# Mutating a helical minibinder against an archaeal peptidase

The surface this binder covers belongs to a peptidase from Candidatus Bathyarchaeota. It is assembled from strands, loops and short stretches of helix, and it mixes leucines and aromatic rings with a few polar and charged side chains.

The target sequence is: MSDKLVVEVPSNILETIYAGAKELYPRESFLLLRGKKSKGRIKINDLLLAPFAAHGHGEVHFNPYMFTGDFSLVGTVHSHPSGNITPSHVDMNYFFGRVLMIVGPPFEGKDCIAAYDSNAETVSIEITAPVQCGDEEFY

The starting binder, 64 residues long, is: PPPPPLTPEDRRWFLELLEAAMRAADVSEDEFVRMRREFARALERVSDVESAMAVFSRFYRRVQ

Computed backbone of the complex, before any changes:
């Protein structure tokens, strides 16, 4: 029996994940998730771009303010262009953080995303109200 | 499908990410130099993004 873990994904963050995955298709997209874990919940509040996946123009630059406060790296999200959003054996060997999310075409709605814990067991997803991206407090 | 191979730009990305995390955690200069060196060596021994993520995860836990 899996633990009762829920990942909260704000709708504007989900739309951003989907937009990036659509732009890269059929190449895989990949993003780091910022957020906070509390009381069986993971609250996603931001995304970090990675250079090995096309994310538009320019270089990605990091600074320490990206890690201040209660926000931390809690997981990853990547796309499966095939549309099969279950994790591969390889995905699970390189699991990072608390949650792995996978998206697939057509990259829209609630049925094109799934979440998994480190044991490859499904994690419930709640789509929540939009948040301000960046260094904002979790509220 | 196989994970993407690491480019020199990807390796620089991972190094800068850990450096930023260490600065945010205000680790001592001695620890910063040591962890950066250890991470760079570990990163050189892997050739794909998923392996690099696993290495990064180990080091990031030490920073938190």
């Amino acid at each position: 029996m899996s633990d009762k873990l829920v990942v909260e994904v704000p709708s504007n963050i989900l739309e951003t994940i989907y937009a990036g995955a659509k732009e890269l298709y059929p190449r895989e997209s990949f993003l780091l998730l910022r957020g906070k874990k509390s009381k069986g919940r993971i609250k996603i509040n931001d995304l970090l771009l990675a250079p090995f996946a096309a994310h538009g123009h320019g270089e990605v630059h990091f600074n320490p303010y990206m890690f201040t406060g209660d926000f931390s790296l809690v997981g990853t999200v990547h796309s499966h262009p095939s549309g099969n959003i279950t994790p591969s054996h390889v995905d699970m060997n390189y699991f990072f953080g608390r949650v792995l999310m996978i998206v697939g075409p057509p990259f829209e709605g609630k049925d094109c995303i799934a979440a998994y814990d480190s044991n490859a067991e499904t994690v419930s997803i709640e789509i929540t109200a939009p948040v301000q991206c960046g260094d904002e407090e979790f509220y | 499908p196989p994970p993407p191979p690491l480019t020199p730009e990807d390796r620089r990305w991972f190094l800068e990410l850990l450096e930023a995390a260490m600065r945010a955690a205000d680790v001592s200069e001695d620890e910063f130099v040591r962890m950066r060196r250890e991470f760079a060596r570990a990163l050189e021994r892997v050739s794909d993004v998923e392996s690099a993520m696993a290495v990064f995860s180990r080091f990031y836990r030490r920073v938190q």

Every structure and binding outcome here is a prediction, with no measurement behind it. Each variant is made from the incumbent, the best design so far, and compared with it. The first incumbent is the starting binder, which cannot be placed reliably on the target.

## M53->Y

The M53->Y variant, modelled with the target, seems a weaker binder. A flexible methionine in binder helix 3 becomes a bulkier, stiffer aromatic. Neither design docks convincingly, so contacts cannot tell us why, and M53 stays.

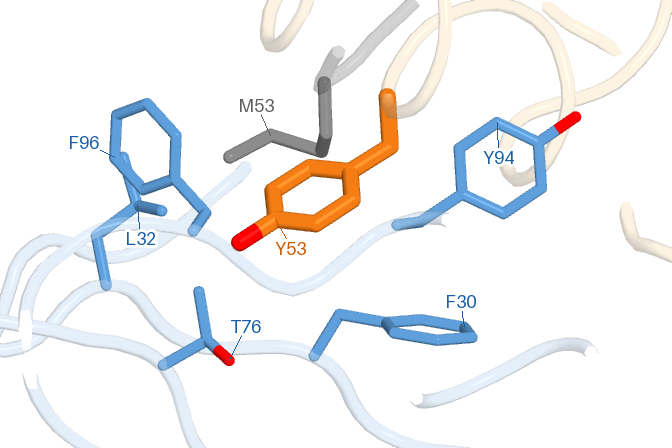
M53->Y, with the old side chain gray, the new one orange, and target F30, L32, Y94 and F96 blue. Only one of the repeated predictions is pictured each time, with dashes for its possible hydrogen bonds; the discussion ignores those that don't recur across predictions.

## W13->Y and L17->V

If the binder undergoes W13->Y and L17->V, its complex is predicted to form less readily. Both mutations shrink hydrophobic side chains on helix 1. Lost nonpolar surface may matter, but there is no dependable pose, and the pair does not separate their effects. Neither is kept.

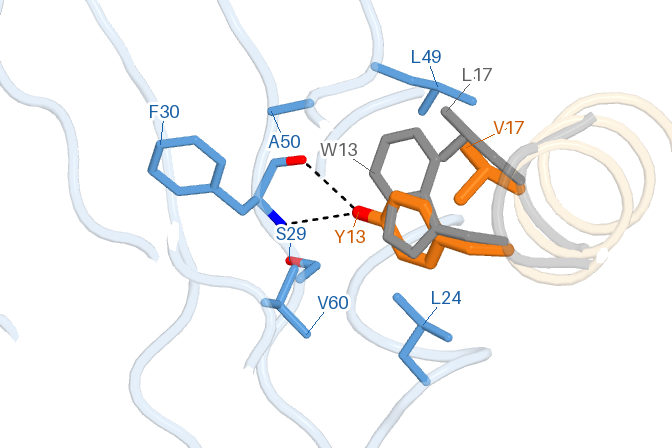
W13->Y and L17->V near target L24, F30, L49 and A50, with the old binder superposed on the new pose.

## V49->I and Y60->L

Judged against the incumbent, V49->I with Y60->L confers diminished predicted binding. Helix 3 gains a carbon near one end and loses an aromatic ring near the other. Its placement remains uncertain, and both mutations are dropped.

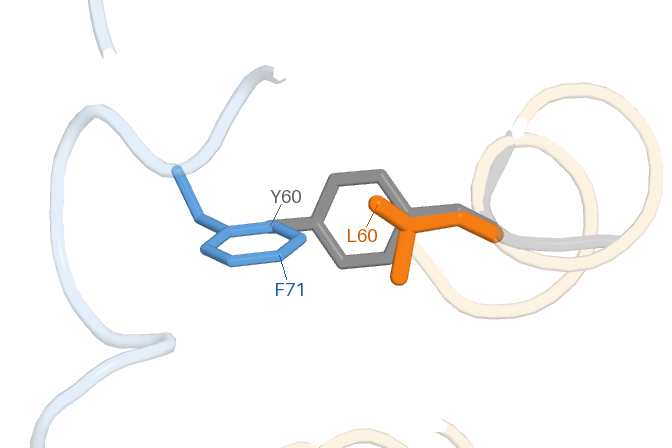
Y60->L beside target F71, with the old binder superposed on the new pose.

## W13->Y

The expected effect of W13->Y alone on affinity is detrimental. This mutation therefore carries a cost without any change at binder position 17. Perhaps a phenol cannot replace the broader indole, though no trustworthy contacts are available to confirm that. The tryptophan stays.

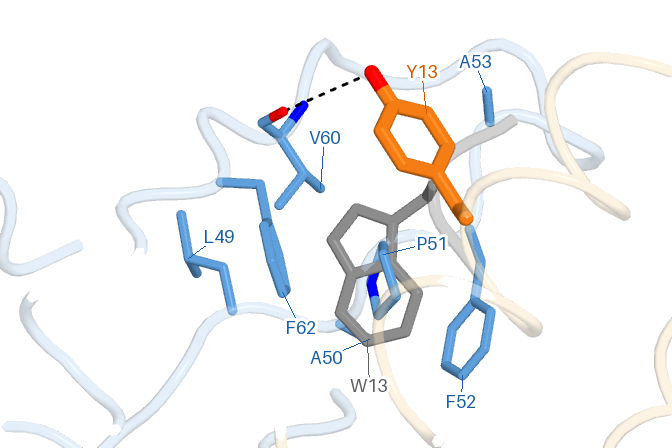
W13->Y among target L49, A50, P51 and F52.

## V49->I and S57->A

With V49->I and S57->A, computed binding comes out about equal to the incumbent's. Both make helix 3 a little more hydrophobic without settling the pose. They could be individually neutral or could cancel, and neither is kept.

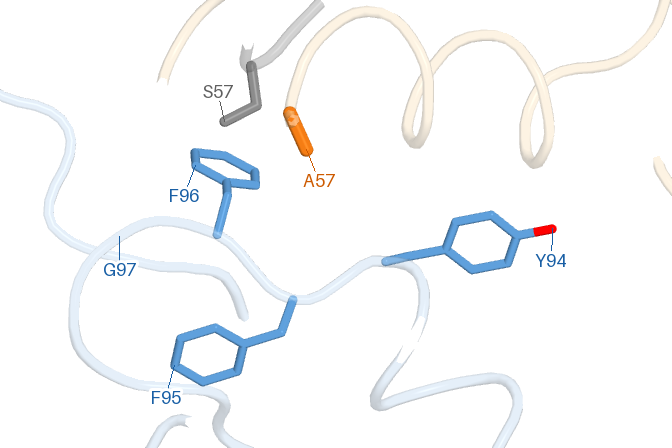
S57->A beside target Y94, F95 and F96.

## E16->V

Modelled in complex, the E16->V variant appears to bind more weakly and is discarded. Helix 1 trades a charged, helix-friendly residue for a beta-branched hydrophobe. That could destabilize the helix, although with the docking unresolved this is only a guess.

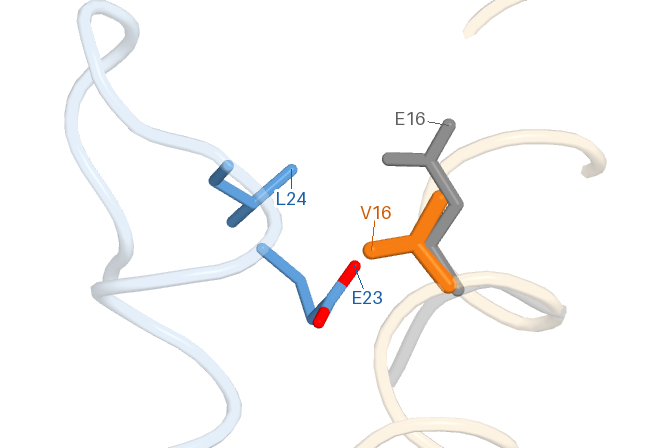
E16->V near target E23 and L24, with the old binder superposed on the new pose.

## W13->F and S57->I

If the binder takes W13->F and S57->I, the complex is expected to form less readily. The indole gives way to a smaller ring with no hydrogen-bond donor, and a small polar residue becomes bulky and branched. Without a settled pose, neither can be singled out, and both are left behind.

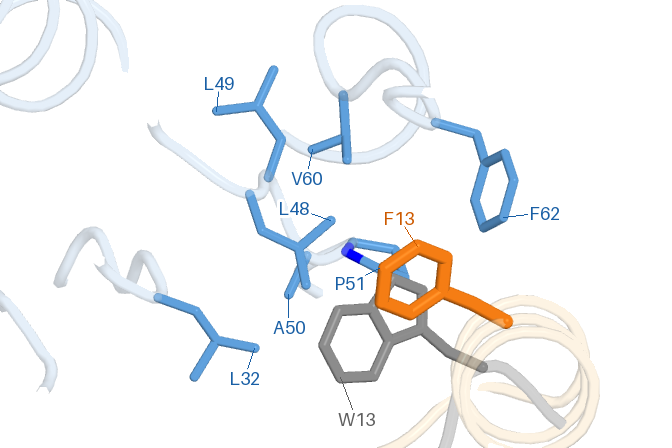
W13->F among target L32, L48, L49 and P51.

## A24->L

Against the incumbent, A24->L lowers predicted binding. Leucine adds nonpolar bulk toward the end of helix 1, but no credible interface emerges to explain the loss. The starting design remains the incumbent.

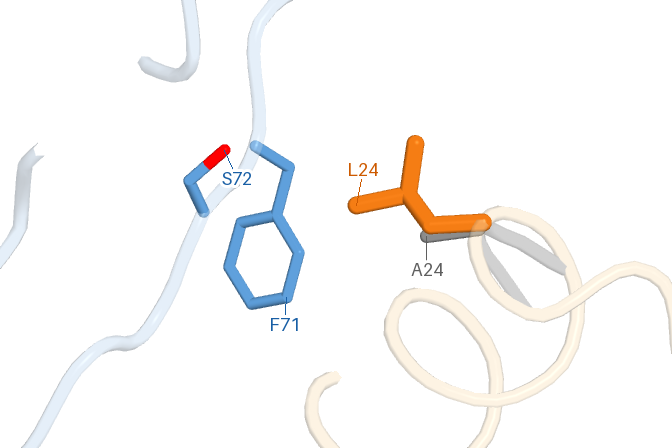
A24->L beside target F71 and S72, with the old binder superposed on the new pose.

## L17->V and A24->D

The predicted effect of L17->V with A24->D on affinity is beneficial. The binder now takes up a well-defined position, with its V17 against target F62 and F71. Binder D24 rests on target D70 and F71 and hydrogen-bonds to the F71 backbone.

That bond may help locate helix 1, despite the nearby negative charge of target D70, and the shorter valine may fit better against the rings. The credit cannot be divided, and both mutations enter the new incumbent.

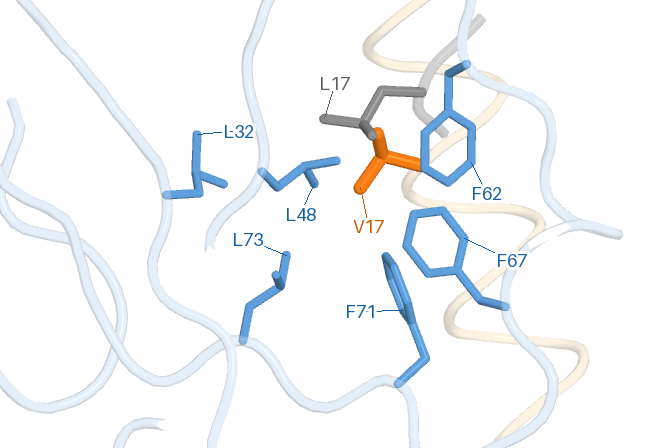
L17->V among target L48, F62, F67 and F71.

## E50->K

With E50->K, modelled binding comes out stronger than the incumbent's. The glutamate, early in helix 3, touches target N93 and Y94 and hydrogen-bonds to N93. Lysine keeps only the Y94 contact, and binder M53 loses its hold on that ring. These losses do not explain the gain, though removing a negative charge may suit the local electrostatics. K50 is carried forward.

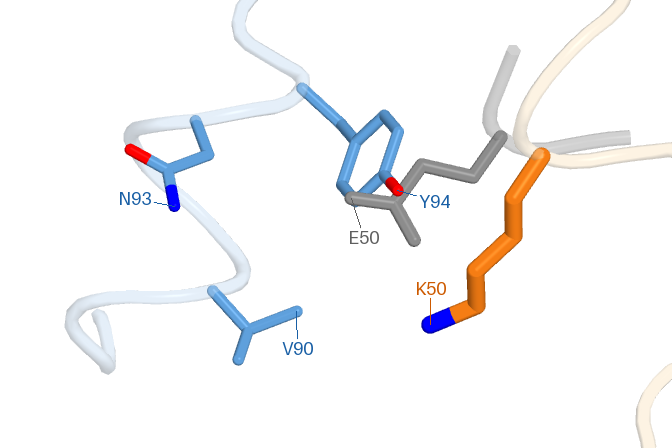
E50->K near target V90, N93 and Y94.

## A21->V

The A21->V variant looks a far weaker binder in the modelled complex. Both alanine and valine meet target F71 from helix 1, but binder V17 now loses F71 and binder M53 loses target F52. The extra methyl groups probably wedge a close-fitting helix away from the surface. A21 is retained.

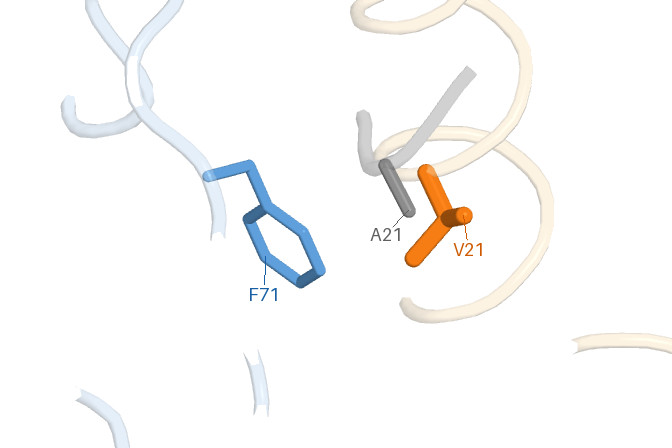
A21->V against target F71.

## D26->G and K50->P

If the binder undergoes D26->G and K50->P, the complex is predicted to assemble less readily. Binder position 26 lies in a loop and makes no lasting target contact as either residue, while proline, like lysine, touches target Y94. Elsewhere, binder D24 parts from target D70, and binder M53 from target F52. Both mutations alter backbone freedom, so either could shift the helices. The pair is rejected.

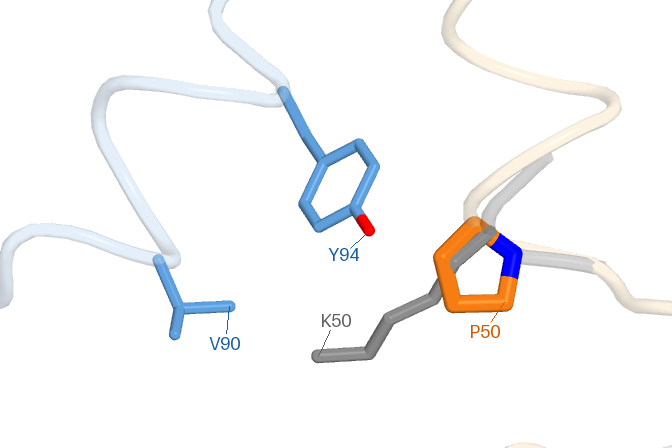
K50->P near target V90 and Y94.

## V49->I

Compared with the incumbent, V49->I diminishes computed binding. Either side chain reaches target F52 from helix 3. Binder W13 gains a hydrogen bond to the target L49 backbone, binder K50 a salt bridge to target D91, and binder M53 a contact with target F30. However, M53 leaves F52, and binder A20 leaves target F62. The larger residue seems to rearrange the interface without improving its fit, so V49 stays.

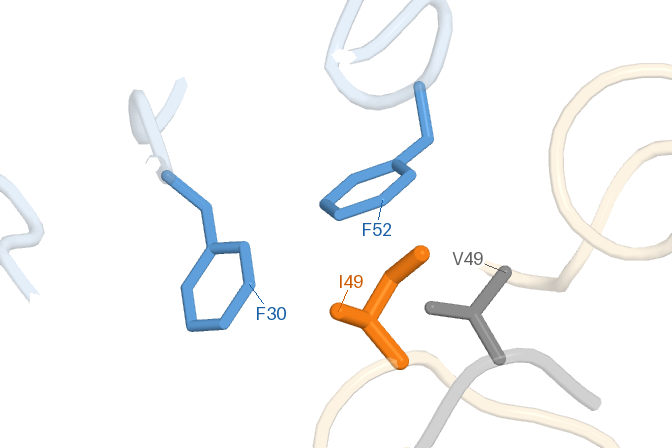
V49->I beside target F30 and F52.

## P4->L and S57->A

Together, P4->L and S57->A have a beneficial effect on expected affinity. In the binder's N-terminal tail, P4 has no persistent partner, whereas leucine reaches target L24 and R27. On helix 3, serine lies against target F96 and its alanine replacement against Y94.

Binder P1 also picks up target P26, and binder W13 both touches target L49 and bonds to its backbone. In exchange, binder A20 loses target F62, and binder D24 loses target D70 and the bond to F71. A hydrophobic foothold for the tail and a less polar residue among the aromatics could each help. Both are adopted.

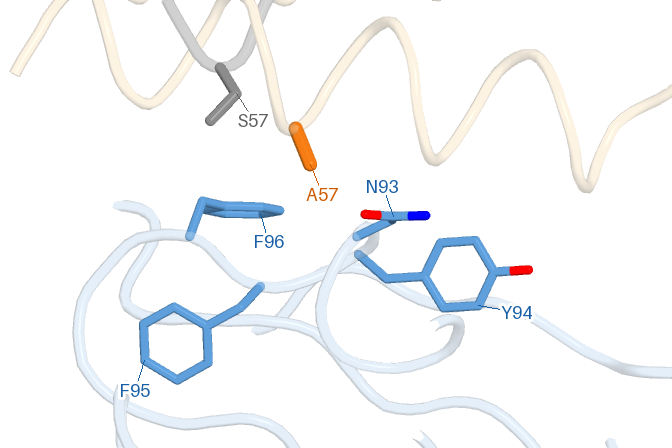
S57->A beside target N93, Y94, F95 and F96.

## A21->V with L4 and A57 in place

With A21->V on this incumbent, predicted binding comes out far weaker. Position 21 still meets target F71, but binder P1, L4 and K50 lose target P26, L24 and F30, respectively. Distant contacts suffer in both backgrounds, suggesting that bulk here displaces the binder as a whole. Alanine stays.

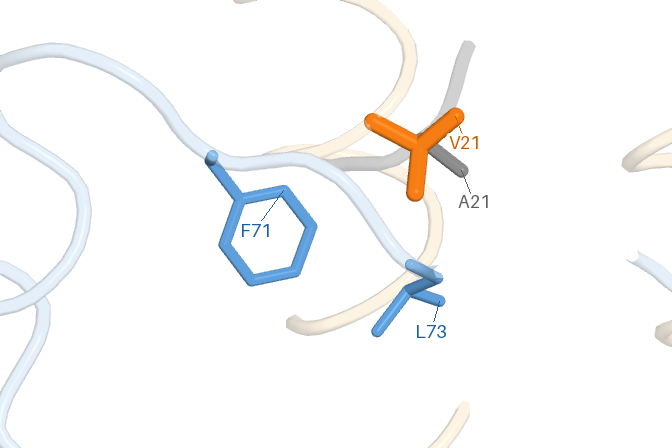
A21->V near target F71 and L73.

## K50->P

Modelled with the target, the K50->P variant seems a stronger binder and becomes the incumbent. In this background lysine touches target E28, F30 and Y94 and forms a salt bridge with E28. Proline retains only F30, so the contacts do not account for the gain.

Proline often suits the first turn of a helix and may stiffen the start of helix 3. Its earlier loss alongside D26->G could reflect either the glycine or the different background.

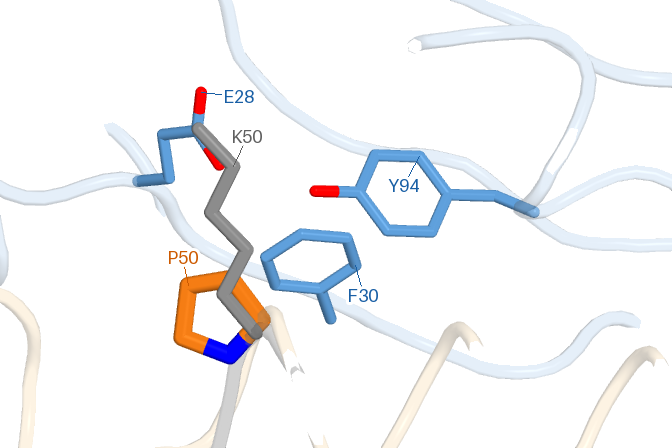
K50->P beside target E28, F30 and Y94.

## D10->W and A54->W

If the binder takes D10->W and A54->W, the complex is expected to form far less readily. In the incumbent, D10 on helix 1 lies against target F52 and hydrogen-bonds to its backbone, while binder A54 sits on target Y94. With two tryptophans, the binder no longer docks reliably. A lost bond, crowding or both could be responsible, and neither mutation is kept.

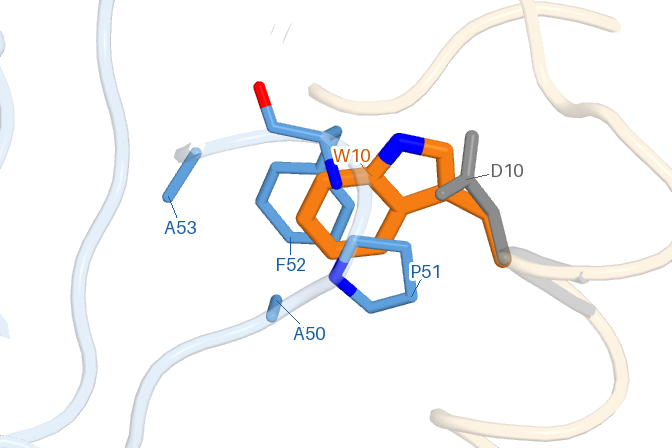
D10->W near target A50, P51, F52 and A53, with the variant superposed on the earlier design's pose.

## E16->F

Judged against the incumbent, E16->F greatly reduces predicted binding. The glutamate has no consistent contact with the target, yet replacing it leaves the pose uncertain. Valine also fared worse here, so this position may need a polar side chain facing solvent, where an exposed hydrophobe could encourage competing arrangements. E16 stays.

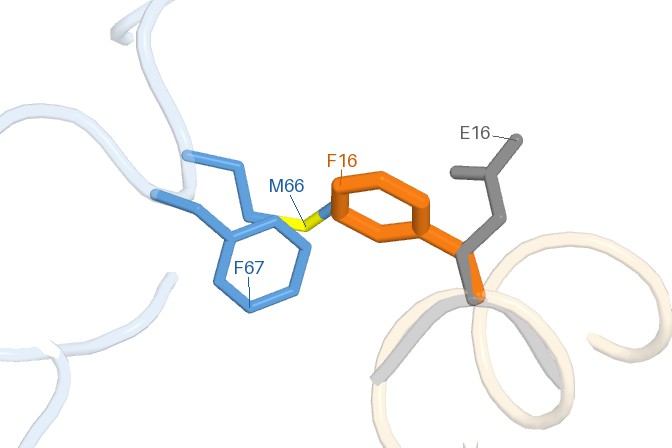
E16->F near target M66 and F67, with the variant superposed on the earlier design's pose.

## L4->F and A20->G

The computed effect of L4->F with A20->G on affinity is strongly detrimental. In the incumbent, L4 nestles against target L24, R27 and F52, and binder A20 touches target F71. The variant has no convincing placement. Phenylalanine may fit poorly at the tail's foothold, while glycine removes a contacting methyl group and may loosen helix 1. Their effects cannot be separated, and both are dropped.

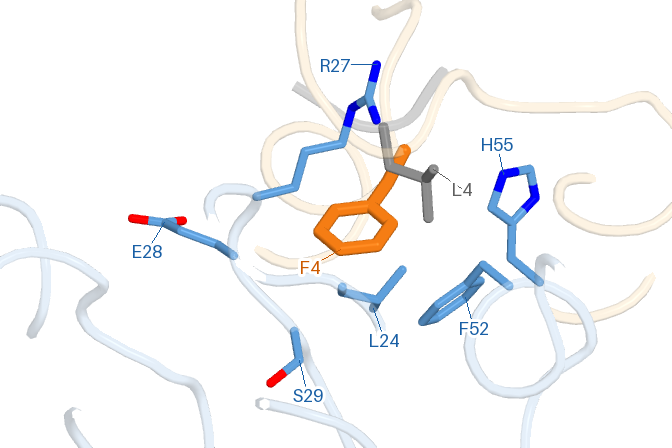
L4->F near target L24, R27, F52 and H55, with the variant superposed on the earlier design's pose.

## The design with P4->L, L17->V, A24->D, E50->P and S57->A

The best design overall is the one produced by the lone K50->P mutation. It is predicted to bind far better than the starting binder, through a well-defined interface.

Its sequence is: PPPLPLTPEDRRWFLEVLEAAMRDADVSEDEFVRMRREFARALERVSDVPSAMAVFARFYRRVQ

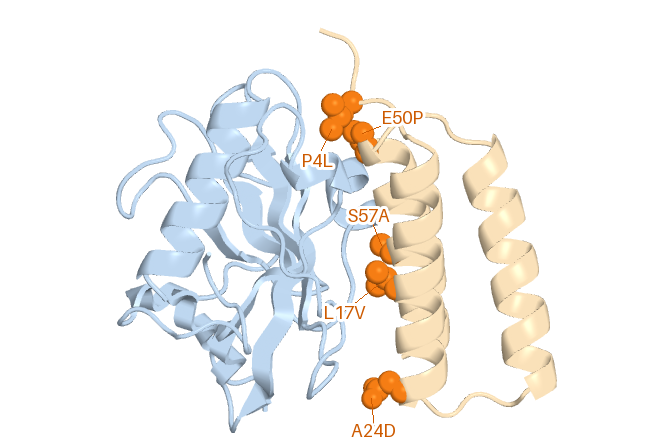
The whole final complex, with the target pale blue, the binder pale orange, and side chains that differ from the start as orange spheres.

## What this target wants from a binder

The predictions favor two helices laying mostly nonpolar side chains across the target's leucines and aromatic rings. On helix 1, binder W13 spans target L32 and L48 through F52 and hydrogen-bonds to the L49 backbone. Every variant with a smaller ring there fares worse. Binder D10 supplies a polar partner for the target F52 backbone, while binder F14 and V49 also meet that residue. Further along, binder V17 touches target L48, and the short side chains of binder A20, A21 and D24 accommodate target F71.

On helix 3, the favored design sets P50 against target F30, a flexible M53 across target F30, L32 and Y94, and small A54 and A57 against target Y94. Binder F56, Y60 and R61 gather around target F96, with R61 bonding to the target F95 backbone. The tail adds an aliphatic L4 against target L24, R27 and F52.

The predictions argue against extra bulk at binder positions 21 and 49, tyrosine at 53, leucine at 24 and hydrophobic residues at 16. Tryptophans at 10 and 54, and phenylalanine at 4 with glycine at 20, are disfavored as pairs. Overall, a close fit around the target's rings appears to count for more than added bulk or salt bridges.